# Side-chain replacements in a nanobody against a DUF4440 protein

The target is a DUF4440 domain-containing protein from Pelagibius.

Target sequence: MNAETEIAEVLYTLEARLMDPLVRCSPSVVDGLLSDDFVEFGSSGRVYDKAIMIEALRQDPGFDGPRTIINFKALELSSLVVLVTYRIRETGTIRSSIWRSNGEYWEMVFHQGTRSASG

Starting nanobody, numbered sequentially rather than by an antibody scheme: QVQLQESGGGLVQPGGSLRLSCSASGSGYRILSMGWYRQALGKQRELVANIIGESVTIYIDSVKGRFTISRDNAKNMVYLQMNSLKPEDTAVYFCNAEAYRLGGEIPADQYWGQGTQVTVSS

All structures and changes in binding described here are computed predictions, and none has been checked by experiment.

## L32M/I52P

What do methionine in CDR1 and proline in CDR2 do to the starting design, the first parent?

Result: L32M/I52P ranks far worse. In the parent, L32 rests against target E9 and Y12, and I52 covers helical target residues V10, T13 and L14. The variant cannot be placed reliably on the target. Proline may distort CDR2, though either replacement could be responsible.

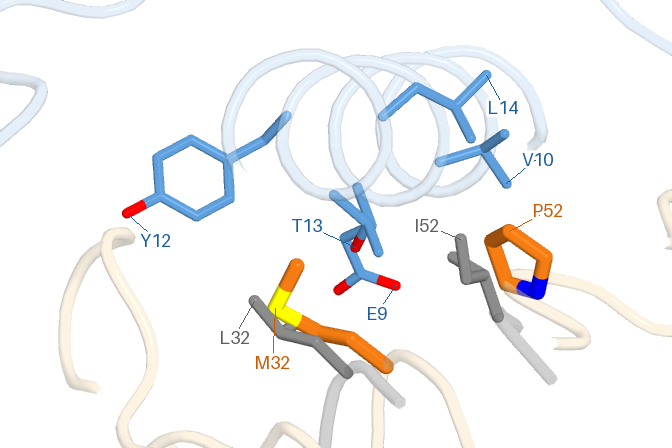
I52P and L32M near target E9, V10, Y12, T13 and L14, with old side chains gray, new ones orange and target residues blue. Dashes in these pictures mark polar contacts in a single prediction; the text goes by what most predictions agree on, which may be fewer bonds.

## Y59M/A108L

How does methionine in CDR2 fare alongside leucine in CDR3?

Result: Y59M/A108L is predicted to bind far worse. The parent's Y59 only grazes target V29, while the backbone of A108 hydrogen-bonds to target Y12. No dependable binding mode emerges for the variant. Leucine may be too bulky where the backbone comes so close, but it is not tested alone.

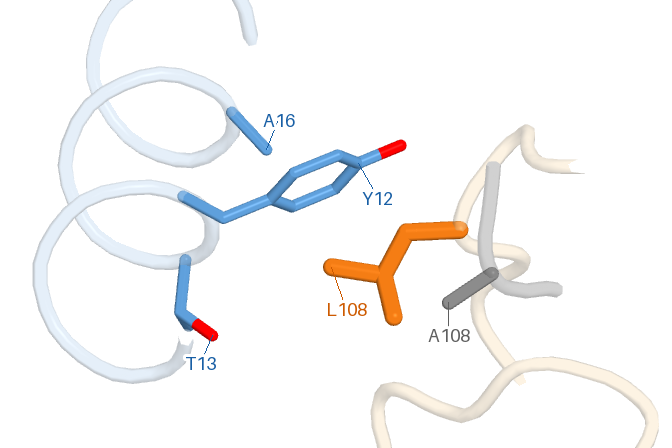
A108L beside target Y12, T13 and A16.

## V56R

What happens when a CDR2 valine becomes arginine?

Result: V56R ranks worse. Valine lies against target V10, whereas the longer arginine reaches target Y105 and hydrogen-bonds to the backbone of target G32 and W106. Binder Y100 also settles against target E9, but framework R45 and L47 lose target L22 and V23, respectively. In this parent, the lost nonpolar contacts may outweigh the gains.

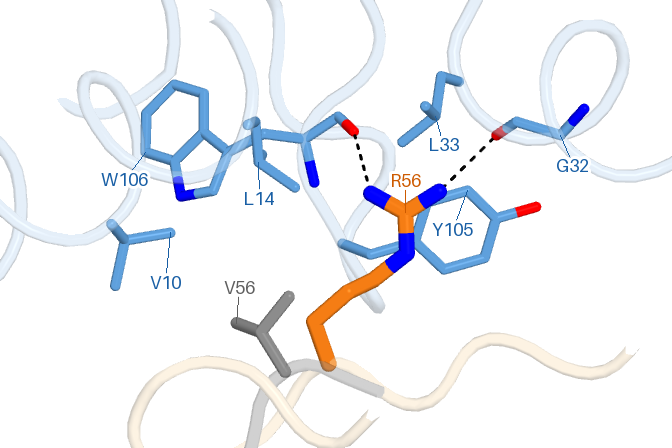
V56R among target V10, L14, G32, Y105 and W106.

## I52Q/Y100M

What follows from glutamine in CDR2 and methionine in CDR3?

Result: With I52Q/Y100M, predicted affinity is much lower. The variant's position is uncertain, but chemistry suggests two costs. Glutamine brings a polar amide to the largely nonpolar patch of target V10, T13 and L14, and methionine lacks the hydroxyl with which Y100 can hydrogen-bond to target E9.

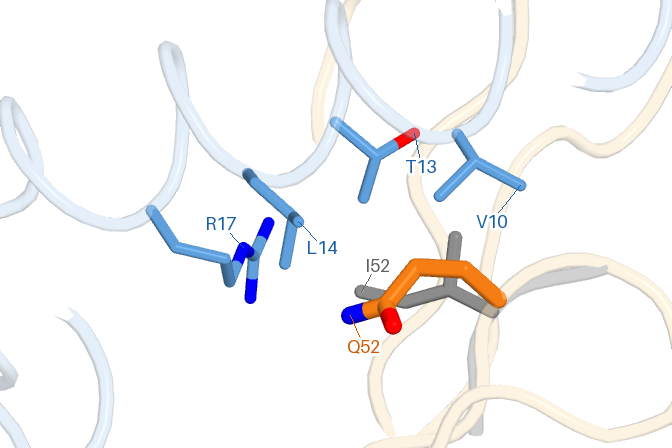
I52Q near target V10, T13, L14 and R17.

## R30V

How does the nanobody respond to valine in place of a CDR1 arginine?

Result: R30V is predicted to impair binding greatly. R30 lies along target M1 and E9 and forms a salt bridge with E9. Short, uncharged valine cannot make that bridge, and the model finds no convincing complex. As the only replacement, it suggests that arginine's charge and reach help anchor CDR1.

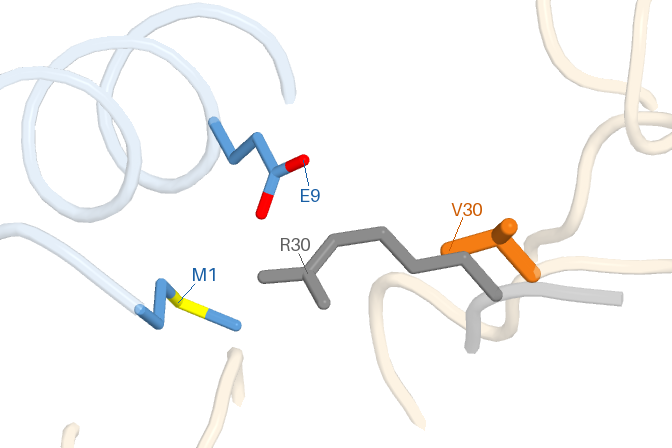
R30V next to target M1 and E9.

## R30G/Y59S

What about glycine in CDR1 and serine in CDR2?

Result: R30G/Y59S ranks far below the parent. G30 keeps no lasting contact, giving up target M1 and the salt bridge to target E9. S59 brushes target V29 just as tyrosine does, and framework Y37 gains a hydrogen bond to target D20. Given R30V, the missing arginine is the likelier cause.

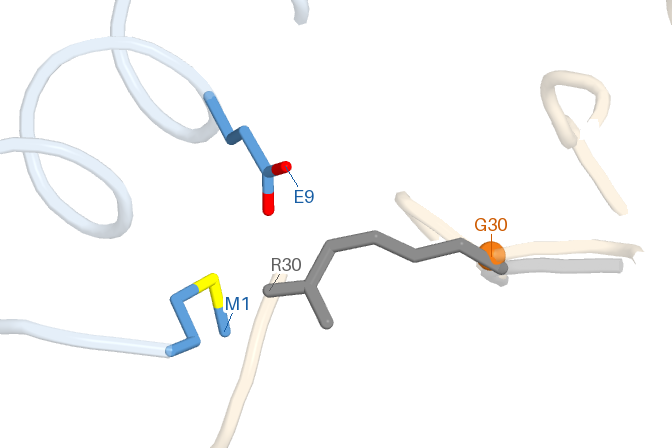
R30G with target M1 and E9.

## I52T/I58L

What if two CDR2 isoleucines become threonine and leucine?

Result: Predicted affinity is far lower for I52T/I58L. The parent's I52 covers target V10, T13 and L14, and I58 meets target V29 and L33. The variant has no trustworthy placement. Threonine is smaller and more polar, and leucine branches differently, so either might spoil a close nonpolar fit.

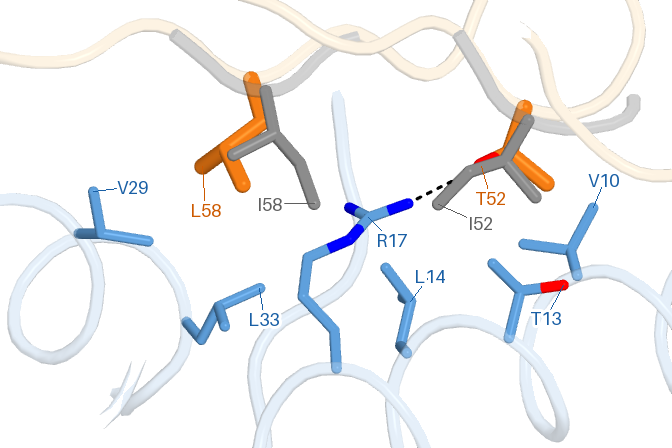
I52T and I58L near target V10, T13, L14, V29 and L33.

## L32W/P107A

How does tryptophan in CDR1 combine with alanine in CDR3?

Result: L32W/P107A is predicted to bind much worse. In the parent, L32 fits against target E9 and Y12, and P107 touches target T68. The variant's binding mode is unresolved. Tryptophan may crowd the target helix, or alanine may offer too little surface to the target loop.

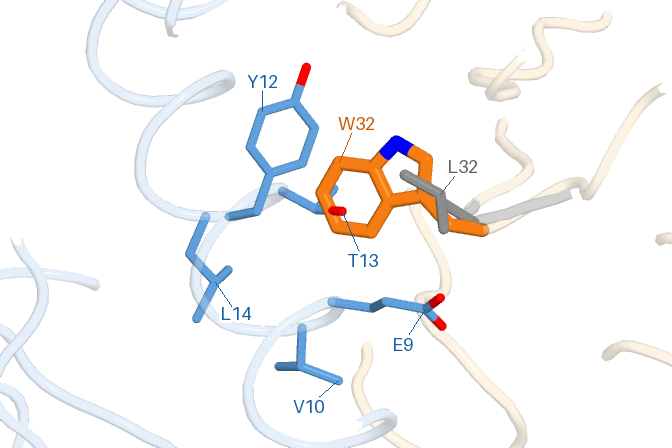
L32W, overlaid on the parent's pose, near target E9, Y12 and T13.

## I52V/Q110W

What comes of valine in CDR2 and tryptophan in CDR3?

Result: I52V/Q110W ranks far worse. The shorter V52 keeps target V10 and T13 but misses L14. W110 presses against target R17 and D20, which glutamine only skims. Framework Y37 gains a hydrogen bond to target D20, while L47 loses target V23. Poorer nonpolar coverage may be the cost, or tryptophan may suit its charged neighbours badly.

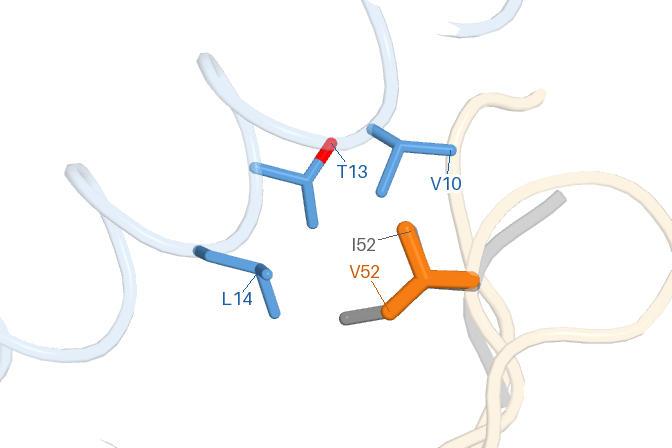
I52V against target V10, T13 and L14.

## I52F

What does an aromatic ring do at CDR2 position 52?

Result: I52F is predicted to impair binding severely. The model cannot settle on a complex, and this time position 52 alone is responsible. Since polar and smaller residues also appear in poorly ranked variants, the patch of target V10, T13 and L14 probably favors isoleucine's particular size and shape.

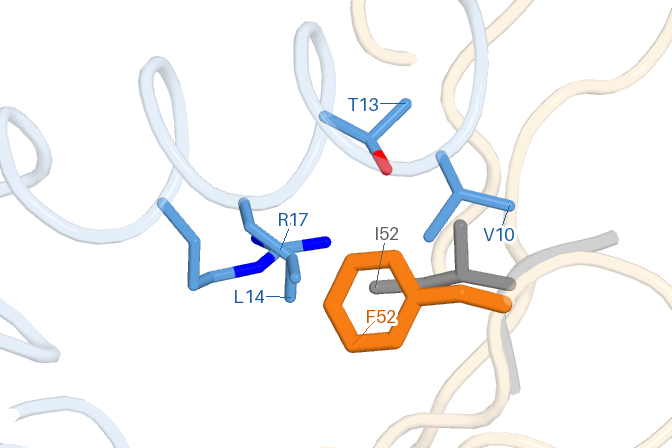
I52F near target V10, T13, L14 and R17.

## N50D/Q110N

How do aspartate in CDR2 and asparagine in CDR3 compare with the parent's residues?

Result: N50D/Q110N ranks much worse. The parent's N50 hydrogen-bonds to target R17, and Q110 sits at the fringe of target R17 and D20. Aspartate might seem a natural partner for arginine, yet no credible complex emerges. Binder E98 already pairs with R17, so another negative charge may be unwelcome, although the replacements are not separated.

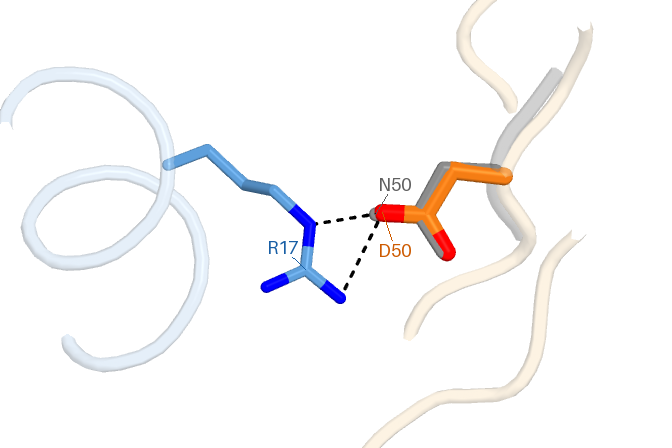
N50D beside target R17.

## I106L/D109Y

What is the effect of leucine and tyrosine within CDR3?

Result: I106L/D109Y is predicted to improve binding and becomes the parent. L106 meets the same target aromatics as isoleucine, Y12 and F72, and neither D109 nor Y109 holds a persistent contact. The contacts therefore do not explain the gain, and neither replacement can be credited alone.

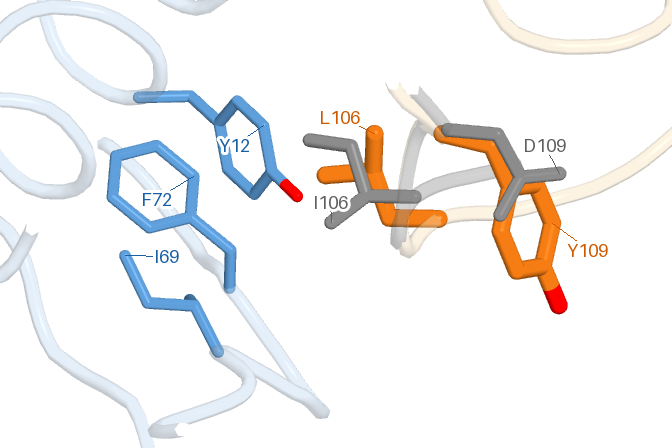
I106L and D109Y with target Y12, I69 and F72.

## E54D

What does shortening an acidic CDR2 side chain do?

Result: E54D ranks about level with the parent, which is kept. Like glutamate, aspartate puts a negative charge near target E6, so any repulsion presumably remains. Framework Q44 loses its contact with target F63, at no evident cost.

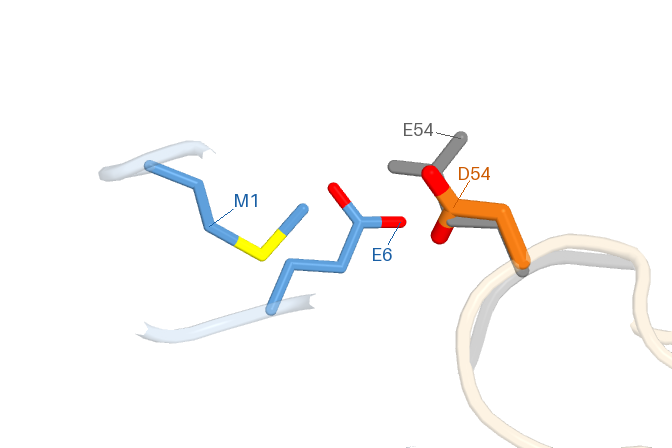
E54D near target M1 and E6.

## I58W/P107L

How does tryptophan in CDR2 fare with leucine in CDR3?

Result: For I58W/P107L, predicted affinity is far lower. In the parent, I58 leans on target V29 and P107 on target T68, but the variant cannot be positioned with confidence. Tryptophan may be too large beside V29, though leucine could also be at fault.

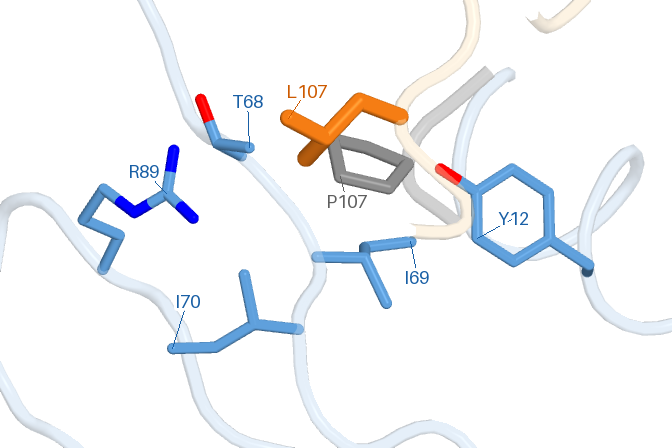
P107L near target Y12, T68, I69, I70 and R89.

## P107I

What happens when the CDR3 proline becomes isoleucine?

Result: P107I ranks better and is carried forward as the parent. The contact at 107 moves from target T68 to I70, a good nonpolar match. Binder E105 gains hydrogen bonds to target N71, including its backbone, and Y109 gains one to target R89. Binder S33 loses its bond to target R17, and L106 leaves target F72. Isoleucine may let CDR3 settle more closely along this target loop.

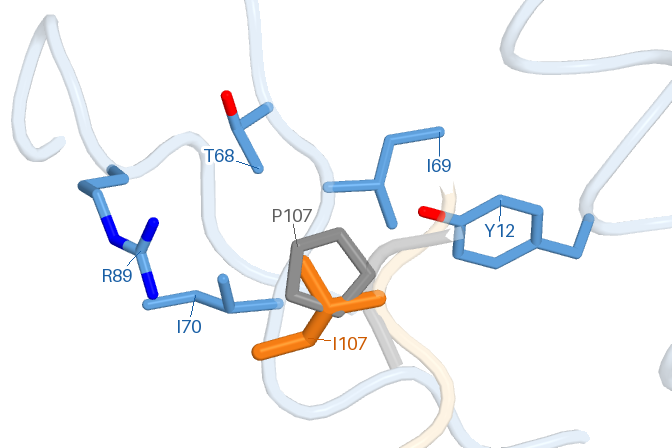
P107I with target Y12, T68, I69, I70 and R89.

## V56R/A108G

What does arginine in CDR2 do alongside glycine in CDR3?

Result: V56R/A108G is predicted to bind better and becomes the parent. Where V56 only grazes target V10, R56 lies against target L14 and Y105 and hydrogen-bonds to the backbone of target G32 and W106. G108 keeps the backbone bond to target Y12 without alanine's packing there. Binder S33 regains its bond to target R17, while binder I52, Y109 and Q110 lose target L14, R89 and D20, respectively.

V56R alone ranks worse in the starting design, so the difference may come from glycine, the earlier CDR3 replacements, or their combination with arginine.

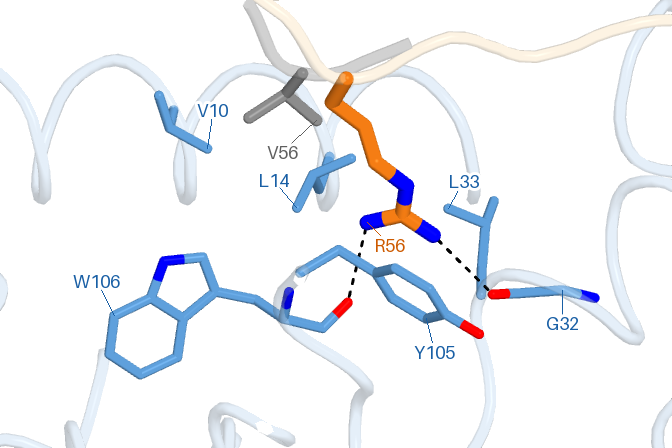
V56R among target V10, L14, G32, Y105 and W106.

## L32T/L106Y

What follows from exchanging leucines for threonine in CDR1 and tyrosine in CDR3?

Result: L32T/L106Y ranks far worse, so the parent stays. T32 trades packing against target E9 and Y12 for a hydrogen bond to target T13. Y106 leaves target Y12 for A8, E9 and F72. Binder Y100 loses its bond to target E9, instead touching Y12 and bonding to T13. Binder I52 shifts from target V10 to L14, which R56 gives up. The new contacts apparently fail to make up for both leucines leaving Y12.

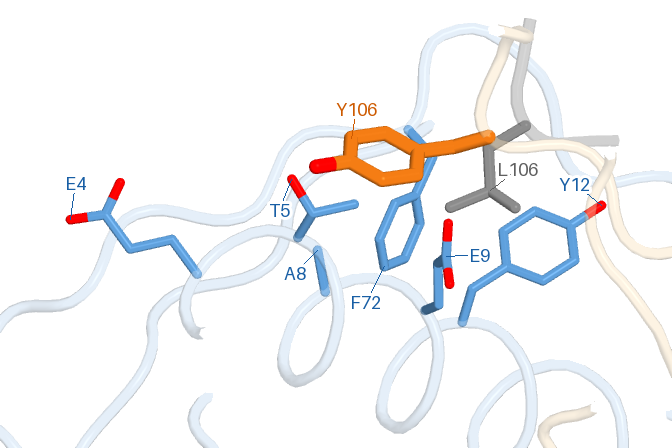
L106Y near target A8, E9, Y12 and F72.

## The resulting design

The best design carries V56R/I106L/P107I/A108G/D109Y. It ranks far better than the starting nanobody, and its interface is predicted with confidence.

Final sequence: QVQLQESGGGLVQPGGSLRLSCSASGSGYRILSMGWYRQALGKQRELVANIIGESRTIYIDSVKGRFTISRDNAKNMVYLQMNSLKPEDTAVYFCNAEAYRLGGELIGYQYWGQGTQVTVSS

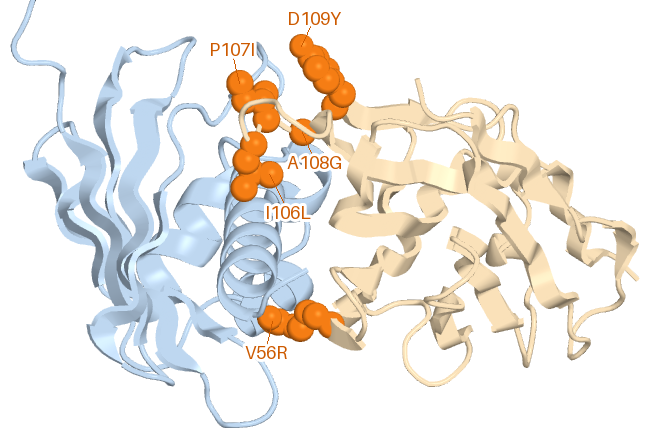
The whole final complex, with the target pale blue, the binder pale orange and side chains that differ from the start as orange spheres.

## What this target wants from a binder

The predictions favor a close fit along the target helix from E9 to R17. Single replacements give the firmest support to binder R30, a long, positive partner for target E9, and I52, a branched aliphatic residue against target V10 and T13. The modelled interface also uses binder Y100 to hydrogen-bond to target E9, and S33 and acidic E98 to hold target R17. Medium-sized nonpolar side chains cover target Y12, through binder L32 and L106, and target V29, through binder I58.

In CDR3, the predictions favor isoleucine at 107 against target I70, accompanied by bonds from binder E105 to target N71. They also favor a small residue at 108, whose backbone bonds to target Y12. Arginine at binder position 56 reaches the backbone of target G32 and W106, but is favored only together with the altered CDR3.

The clearest things to avoid are removing binder R30 and placing an aromatic ring at 52. Evidence from paired replacements argues more tentatively against smaller or polar residues at 52, bulky ones at 32, 58, 106, 108 or 110, and aspartate at 50. New contacts alone do not ensure higher predicted affinity, especially when existing ones are lost.